# Design review: an antibody Fv against a bacterial lipoprotein

Target, a bacterial periplasmic or secreted lipoprotein (possibly one domain of it): MGTIPVLKPSEVSAILERLGFAVTRQRGSHKQFRHPDGRGTTVPFHKGRDISPILLRQIAHDISMNIEDFLSHKK

Starting Fv, with heavy chain (HC) and light chain (LC) each numbered sequentially: VH: QVQLQQPGAELVKPGTSMKLSCKASGYTFTSGAMHWVKQRPGQGLEWIGMIPADTGGAKYNENFKSKATLTVDKSSSTAYMQFSSLTSEDSAVYYCVRYYFDPYNPKIENSYWGQGTTLTVSS VL: DIVLTQSPASLAVSLGQRATISCRASESLDDDDFYELHWYQQKPGQPPKLLIFRISYLQSGIPVRFSGSGSRTDFTLTINPVEADDVATYYCHQESPHHSTFGSGTKLEIK

Modelled complex:
Amino acid sequence: MGTIPVLKPSEVSAILERLGFAVTRQRGSHKQFRHPDGRGTTVPFHKGRDISPILLRQIAHDISMNIEDFLSHKK
Amino acid sequence: QVQLQQPGAELVKPGTSMKLSCKASGYTFTSGAMHWVKQRPGQGLEWIGMIPADTGGAKYNENFKSKATLTVDKSSSTAYMQFSSLTSEDSAVYYCVRYYFDPYNPKIENSYWGQGTTLTVSS
Amino acid sequence: DIVLTQSPASLAVSLGQRATISCRASESLDDDDFYELHWYQQKPGQPPKLLIFRISYLQSGIPVRFSGSGSRTDFTLTINPVEADDVATYYCHQESPHHSTFGSGTKLEIK
């Protein structure tokens, strides 16, 4: 297993959008993403704060995807 | 015209394993997830779990983790639920369900149910 | 996990009268947890049919005599007026990305 990167919130958002998720709610600095099939996850969008490997794994888990496949959609 | 086709009935002996099928048509199978629901005779509905057809990463109700395994076959647009070891408590109707909502229009949501498979576990 | 408790378990109502079915959630559904509340109708030998989604939105093809309301932990399905075709069992349903829970069910009969 390779090293899991740190990504910007905008990069995580772009991956989720490529996977068919859309922002459906924003509460403060947190954006809630949902898929038409009912899957969902939350991404914190704090200025100057990147998304940790631990949170990336949780996001992938939330959407029923392994982290390697999730990261393969980064561009 | 979303359709979920399930066998009407299955009769099996206790202690065997069994794989129930749900063949989907009328939408892109890999665009969504399949859910499964149990209903015992004269009783309520229990959510078993769900499986996204593109990833195969199933999620389960805790009560069903040791009983059921969810899989998909993308080439035939078919979802499956396999039982580990059947008992009389598994006798029920089993539904597959496709949920859909539009994340950009909160007034658009649908659920599409198969007709259900009546599973009877009897010696 | 969220538990949905419906009351009453069964209900007999005269034609033309009002039926009220309650659903109580074990924790608030107004949180960040993506919880949505729906109502289903089920007749014997048929799969459940979606009546109301997201508390109060009426599904296409469902008569306006069905309505839903509520917030947080307390939700209500109202049928007014009750007609003979409404004999069925009614379920509330909580849906979220991680879990789905159905209420205990309420059987409606005509007296």
């Amino acid at each position: 297993m390779g090293t899991i990167p740190v990504l910007k919130p905008s990069e995580v958002s772009a991956i989720l959008e490529r996977l068919g998720f859309a922002v459906t709610r924003q509460r403060g600095s947190h954006k809630q993403f949902r898929h038409p099939d009912g899957r969902g996850t939350t991404v914190p969008f704090h200025k100057g704060r990147d998304i940790s490997p631990i949170l990336l794994r949780q996001i992938a888990h939330d959407i029923s995807m392994n982290i390697e496949d999730f990261l393969s959609h980064k561009k | 015209q979303v359709q979920l086709q399930q066998p009407g009935a299955e009769l099996v002996k206790p202690g065997t394993s069994m794989k129930l099928s749900c063949k989907a048509s009328g939408y892109t199978f890999t665009s969504g997830a399949m859910h499964w629901v149990k209903q015992r005779p004269g009783q309520g509905l229990e959510w078993i779990g769900m499986i996204p057809a593109d990833t195969g990463g199933a999620k389960y109700n805790e009560n069903f983790k040791s009983k059921a395994t969810l899989t998909v076959d993308k080439s035939s647009s078919t979802a499956y639920m396999q039982f580990s070891s059947l008992t009389s408590e598994d006798s029920a109707v089993y539904y597959c369900v496709r949920y859909y909502f539009d994340p950009y229009n909160p007034k658009i949501e649908n659920s599409y149910w198969g007709q259900g498979t009546t599973l009877t576990v009897s010696s | 996990d969220i538990v949905l408790t419906q009351s009453p378990a069964s209900l007999a109502v005269s034609l033309g009268q009002r039926a009220t079915i309650s659903c109580r959630a074990s924790e608030s559904l107004d949180d960040d947890d993506f919880y949505e509340l729906h109502w289903y109708q089920q007749k014997p030998g048929q799969p459940p049919k979606l009546l109301i989604f997201r508390i109060s939105y009426l599904q296409s093809g469902i008569p306006v005599r069905f309505s839903g309301s509520g917030s947080r932990t307390d939700f209500t399905l109202t049928i007014n007026p009750v007609e003979a075709d409404d004999v069925a069992t009614y379920y509330c349903h909580q849906e979220s990305p991680h879990h789905s829970t159905f209420g205990s069910g309420t059987k409606l009969e005509i007296k």

All structures and binding effects here are computed predictions rather than measurements.

## Step 1: HC A33G/F101L

With HC A33G/F101L, the design is expected to be a stronger binder than the starting Fv. In CDR-H1, HC G33 gives up alanine's packing on target D37 but keeps the backbone hydrogen bond. In CDR-H3, HC L101 no longer packs on target H35, while retaining contact with R34 and the backbone-to-backbone bond with P36. HC Y99 gains contact with target G38.

Smaller side chains may let both loops settle against the target's P36–D37 turn, though neither mutation is tested alone. This becomes the baseline.

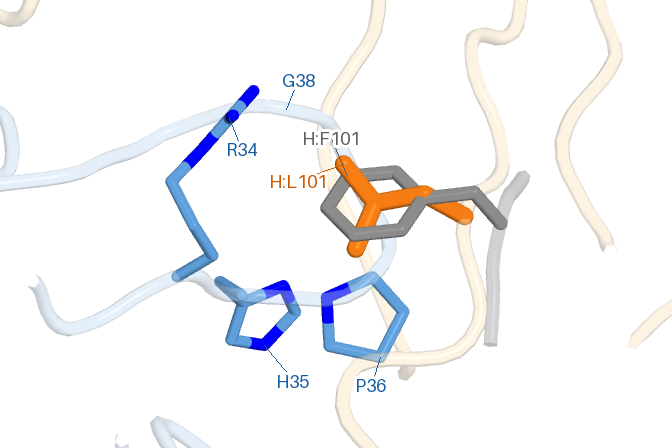
HC F101L beside target R34, H35, P36 and G38, with the old side chain gray, the new one orange and target residues blue. In every panel, a dashed line is a polar contact in that particular model; some don't hold up in repeat predictions, and the text doesn't count them.

## Step 2: LC D32A

LC D32A leaves predicted binding essentially unchanged. The CDR-L1 aspartate only grazes target R27, H30 and T42, and alanine grazes R27 alone, so the charge seems to contribute little in this pose. The baseline stays.

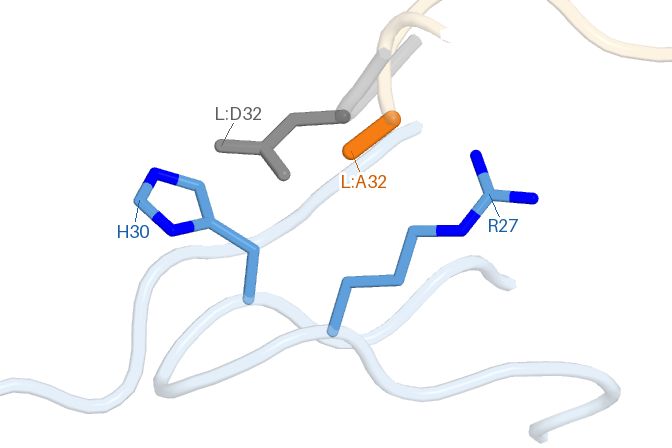
LC D32A with target R27 and H30.

## Step 3: HC G32D/L101I and LC D30G/F34M

Combining HC G32D/L101I with LC D30G/F34M puts the design far behind in the prediction. No reliable complex emerges, so only the old contacts offer clues.

HC G32 lies near target D37, which could repel an aspartate. Isoleucine branches close to the backbone through which HC L101 bonds to target P36. LC D30 bonds through its backbone to target R27, and LC F34 lies against R25–R27 and Q32. The cause cannot be isolated, and the set is dropped.

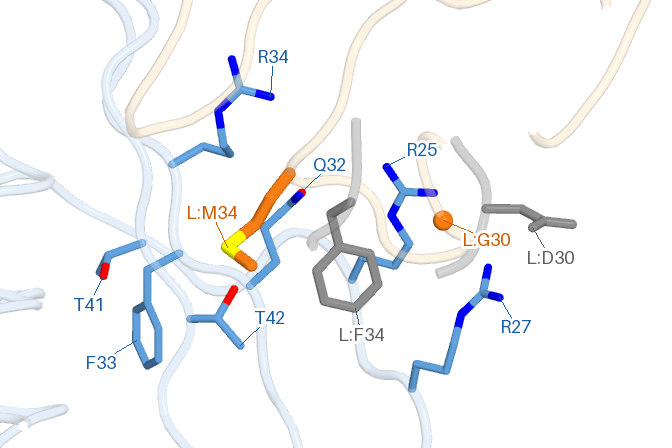
LC F34M and D30G laid onto the earlier design's pose, near target R25, R27, Q32 and R34.

## Step 4: HC G57Y

HC G57Y comes out ahead in the prediction. The CDR-H2 glycine offers a backbone hydrogen bond to target S64. Tyrosine instead packs on S64 and N66 and hydrogen-bonds to N66. HC T55 gains packing on target M65, while HC L101 loses its packing on R34.

Replacing flexible glycine with a side chain may steady CDR-H2 against this target loop. The mutation joins the baseline.

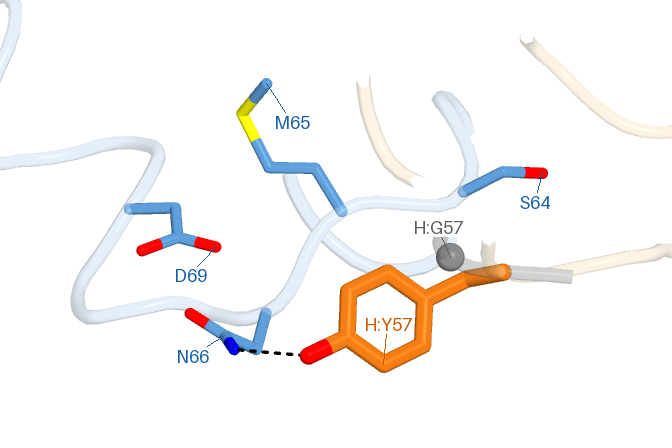
HC G57Y beside target S64, M65, N66 and D69.

## Step 5: HC Y57L and LC D30S

HC Y57L with LC D30S finishes level with the baseline in the prediction. Leucine packs along target S64, M65 and N66 without tyrosine's hydrogen bond, suggesting that the bond is dispensable. LC D30 only brushes target R25 and R27 here, and serine makes no lasting contact. Neither mutation is kept.

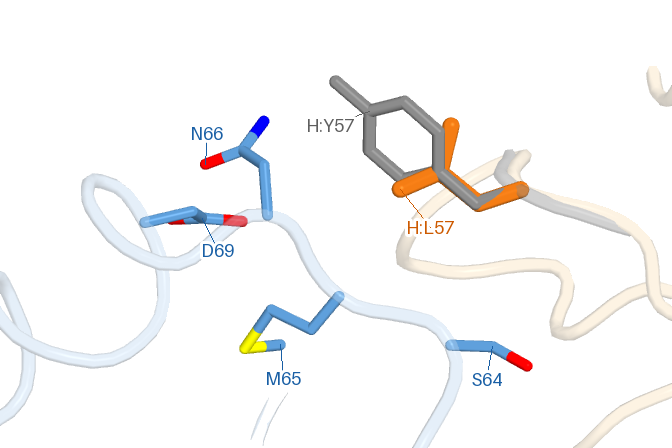
HC Y57L beside target S64, M65, N66 and D69.

## Step 6: HC G32Y/T55S/P103I and LC E95Q

The variant carrying HC G32Y/T55S/P103I and LC E95Q is expected to be a stronger binder. HC Y32 packs on target H35 and P36, where glycine made little contact. In CDR-H3, HC I103 extends proline's footprint on target A22 and P36 to F21, R34 and H35. HC S55 preserves threonine's hydrogen bond to the target S64 backbone and its packing on M65.

In CDR-L3, LC Q95 trades a salt bridge with target R34 for contact with G38. CDR-L1 also shifts: LC D31 forms a salt bridge with target R27, and LC F34 moves from Q32 and G40 to T24.

Broader nonpolar coverage around target P36 is a plausible explanation, but no single mutation can be credited. All four enter the baseline.

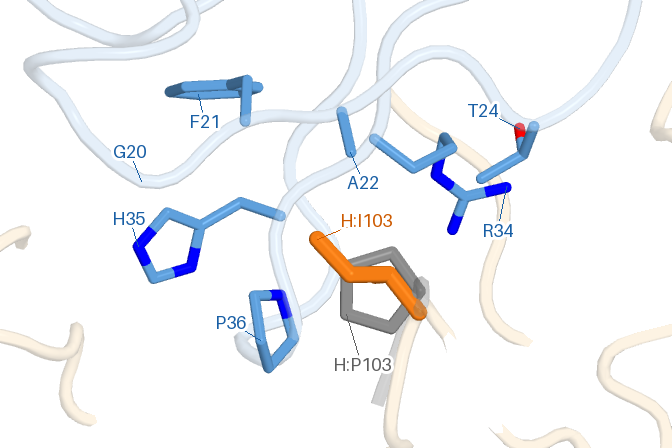
HC P103I among target F21, A22, R34, H35 and P36.

## Step 7: HC G33N/Y99N and LC D30F/E36I

HC G33N/Y99N plus LC D30F/E36I is expected to be a much weaker binder. Its pose is too uncertain to read.

Asparagine may crowd the spot where HC G33 bonds to target D37, and HC Y99N removes a ring resting on D37 and G38. Isoleucine cannot reproduce the LC E36 salt bridge with target R34, while phenylalanine adds bulk where the LC D30 backbone meets R25 and R27. Any of these could contribute, and none is retained.

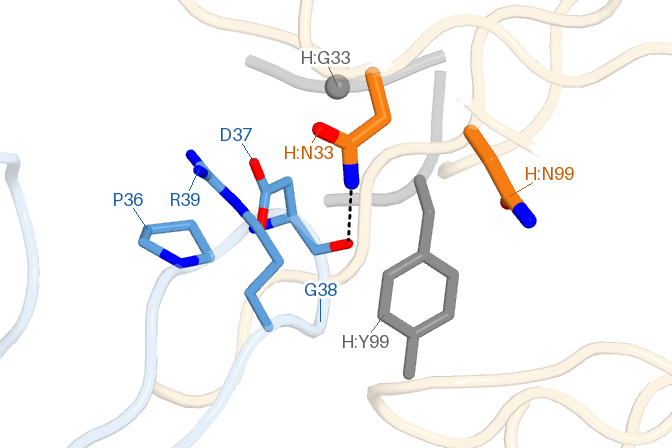
HC G33N/Y99N near target P36, D37, G38 and R39.

## Step 8: HC S31G and LC D31G

Pairing HC S31G with LC D31G makes no appreciable difference to the prediction. HC position 31 bonds to target H35 through its backbone, which glycine preserves. LC G31 loses the salt bridge with target R27 but makes a backbone hydrogen bond to R25. Neither original side chain appears essential, and the baseline stands.

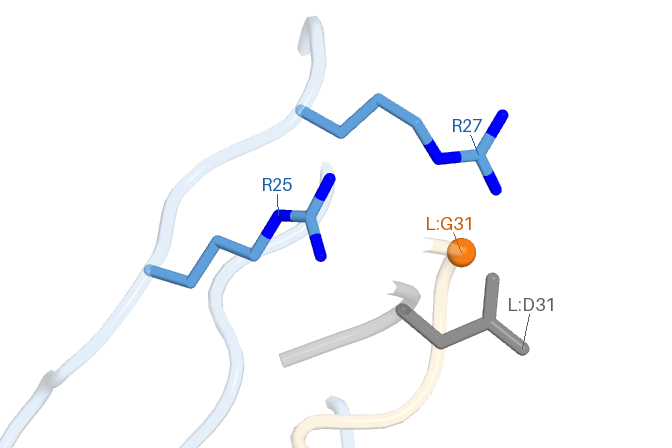
LC D31G with target R25 and R27.

## Step 9: HC P52K/Y100V

The prediction places HC P52K/Y100V far behind. No dependable pose is found. In the baseline, HC P52 in CDR-H2 packs on target R39 and S64, and HC Y100 in CDR-H3 rests on P36.

Lysine brings positive charge toward an arginine and removes proline's rigidity, while valine may be too short to replace the ring. Their effects cannot be separated, and both are discarded.

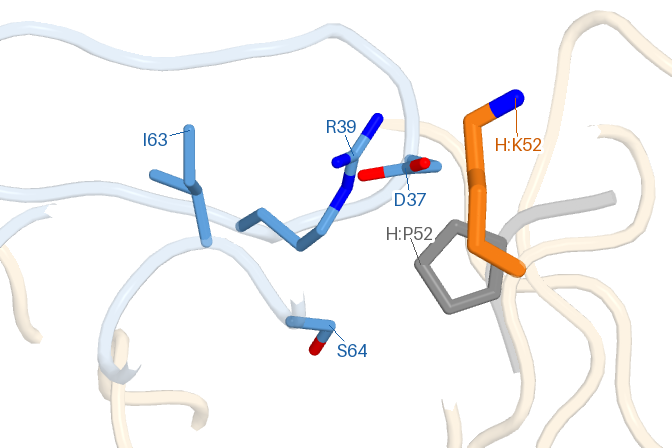
HC P52K near target D37, R39, I63 and S64.

## Step 10: LC D31L

LC D31L is expected to bind about as well as the baseline. Leucine forfeits the salt bridge with target R27 and merely brushes R25 and Q32. Meanwhile, LC D30 pairs with target R25, and LC Q95 gains a backbone hydrogen bond to R34. The acidic CDR-L1 loop seems able to compensate by rearranging. The baseline is unchanged.

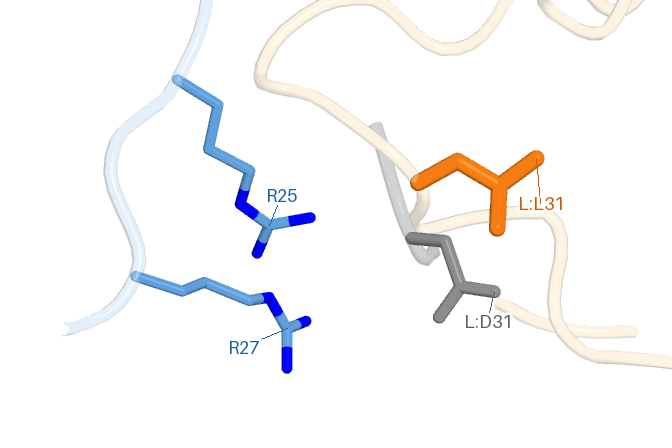
LC D31L with target R25 and R27.

## Step 11: HC L101Y

HC L101Y comes out behind in the prediction. Tyrosine keeps the backbone bond with target P36 and adds packing on R34 and P36, and HC Y32 gains contact with D37. However, LC D30 and D31 lose their links to target R25 and R27.

The larger ring may disturb the overall fit, consistent with step 1, where phenylalanine gives way to leucine. The contacts do not settle this, since step 10 loses the same salt bridge without penalty. Leucine stays.

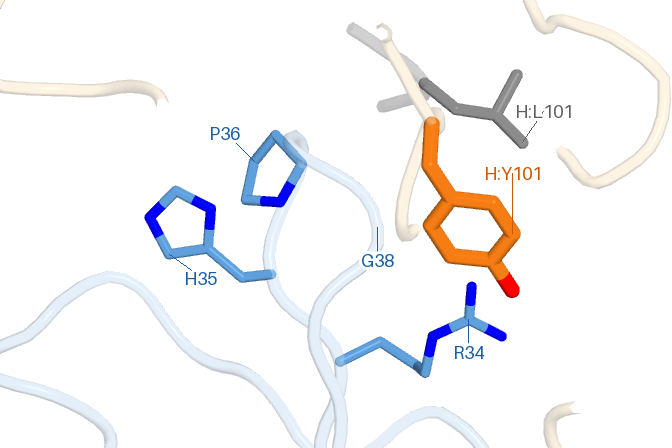
HC L101Y beside target R34, H35, P36 and G38.

## Step 12: LC D30H

With LC D30H, the prediction is a near tie. Aspartate's backbone bonds to target R25 and R27 disappear, and histidine finds no stable contact. LC D32 picks up a salt bridge with R27, again suggesting that neighboring acids can substitute for one another. The mutation is not adopted.

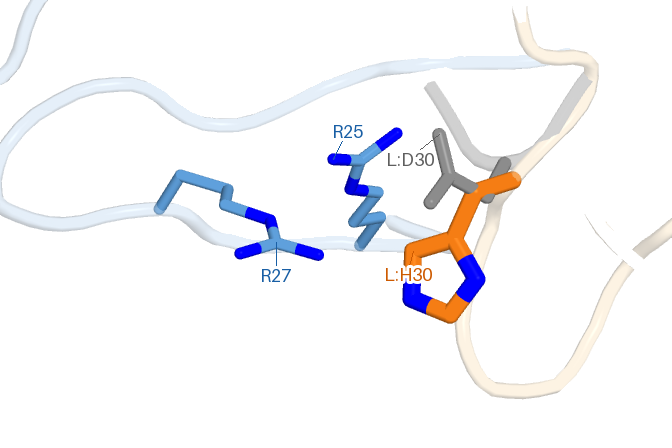
LC D30H with target R25 and R27.

## Step 13: HC H35L

HC H35L is expected to be a far weaker binder. The CDR-H1 histidine hydrogen-bonds to the backbone of target D37. Leucine cannot do so and makes no persistent target contact.

The losses spread along the loop: HC S31 and Y32 release target H35, and HC G33 loses its bond to D37. New packing of LC P97 on target R39 does not make up for this. The histidine probably anchors CDR-H1 on the target's turn, and it remains in the baseline.

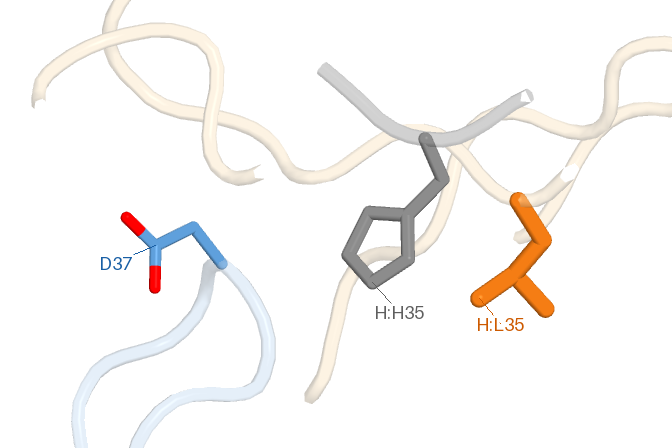
HC H35L with target D37.

## Step 14: HC Y57S

HC Y57S comes out roughly even in the prediction. Serine only skims target S64, M65 and N66, where tyrosine packs, and LC D30 loses its backbone bonds to R25 and R27.

Since leucine and serine are both tolerated, the gain in step 4 may owe more to replacing glycine than to the aromatic ring. The baseline keeps tyrosine.

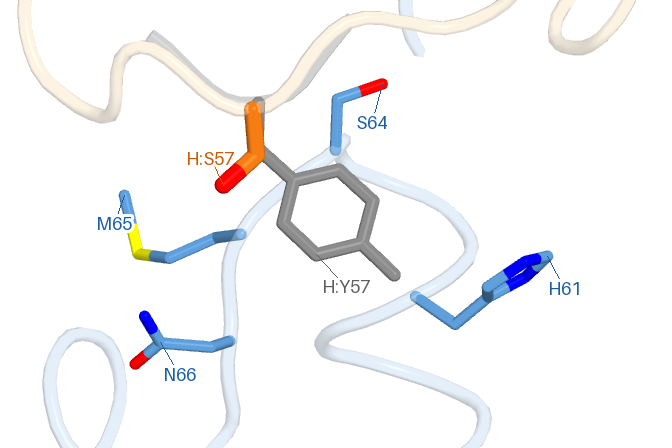
HC Y57S beside target H61, S64, M65 and N66.

## Step 15: HC G33R/Y100F/I103Y and LC H98N

HC G33R/Y100F/I103Y with LC H98N falls far behind in the prediction. The complex cannot be placed with confidence.

Arginine could in principle pair with target D37, but may not fit where HC G33 approaches so closely. HC I103Y enlarges a residue already nestled among target F21, A22 and R34–P36. HC Y100F removes a hydroxyl from the ring on P36, and LC H98N alters the contact with target D62. Crowding is plausible but unproven, and the set is dropped.

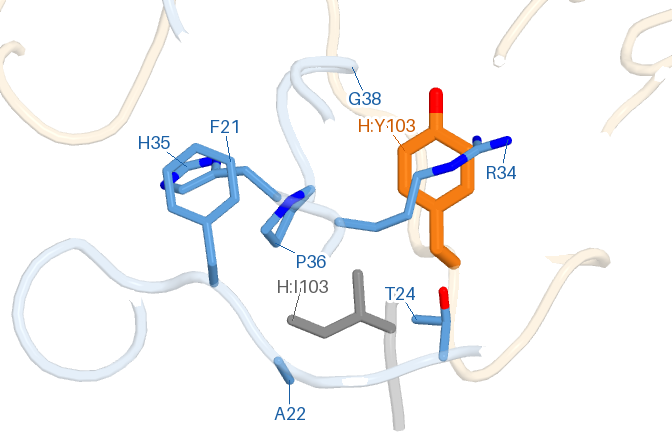
HC I103Y among target F21, A22, R34, H35 and P36.

## The resulting design

The best design is the step 6 baseline, carrying HC G32Y/A33G/T55S/G57Y/F101L/P103I and LC E95Q. It is expected to be a much stronger binder than the starting Fv, and its interface is modelled with confidence.

Final sequence: VH: QVQLQQPGAELVKPGTSMKLSCKASGYTFTSYGMHWVKQRPGQGLEWIGMIPADSGYAKYNENFKSKATLTVDKSSSTAYMQFSSLTSEDSAVYYCVRYYLDIYNPKIENSYWGQGTTLTVSS VL: DIVLTQSPASLAVSLGQRATISCRASESLDDDDFYELHWYQQKPGQPPKLLIFRISYLQSGIPVRFSGSGSRTDFTLTINPVEADDVATYYCHQQSPHHSTFGSGTKLEIK

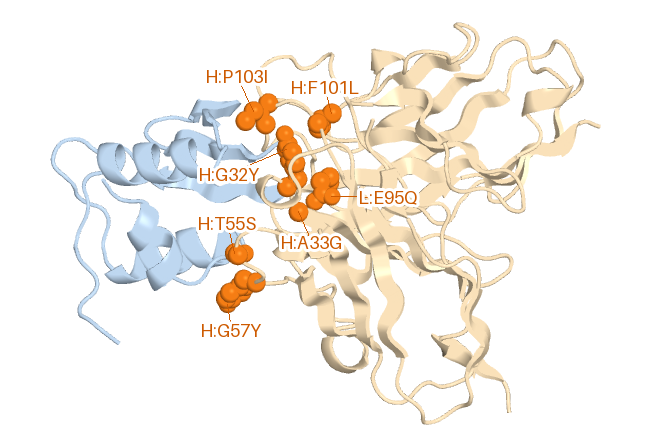
The final complex, with the target pale blue, the binder pale orange and side chains that differ from the start as orange spheres.

## What this target wants

The predictions favor a close fit around target H35–G38. The clearest requirement is HC H35, hydrogen-bonded to the target D37 backbone and supported by backbone bonds from HC S31, G33 and L101. They favor leucine over tyrosine at HC 101 and, on evidence from combined mutations, glycine at HC 33. HC Y32, Y99, Y100 and I103 supply the surrounding aromatic and aliphatic packing.

Along target S64–N66, the preferred design has a small hydroxyl side chain at HC 55 and something other than glycine at HC 57. HC P52 packs on neighboring target R39.

Target R25, R27 and R34 are met by acidic CDR-L1 residues. LC D30, D31 and D32 each tolerate replacement in the backgrounds tested, with no predicted gain.

The predictions argue against leucine at HC 35 and tyrosine at HC 101. Larger residues at HC 33, an acid at HC 32, lysine at HC 52 and loss of the LC E36 salt bridge also warrant caution, though each appears only alongside other mutations.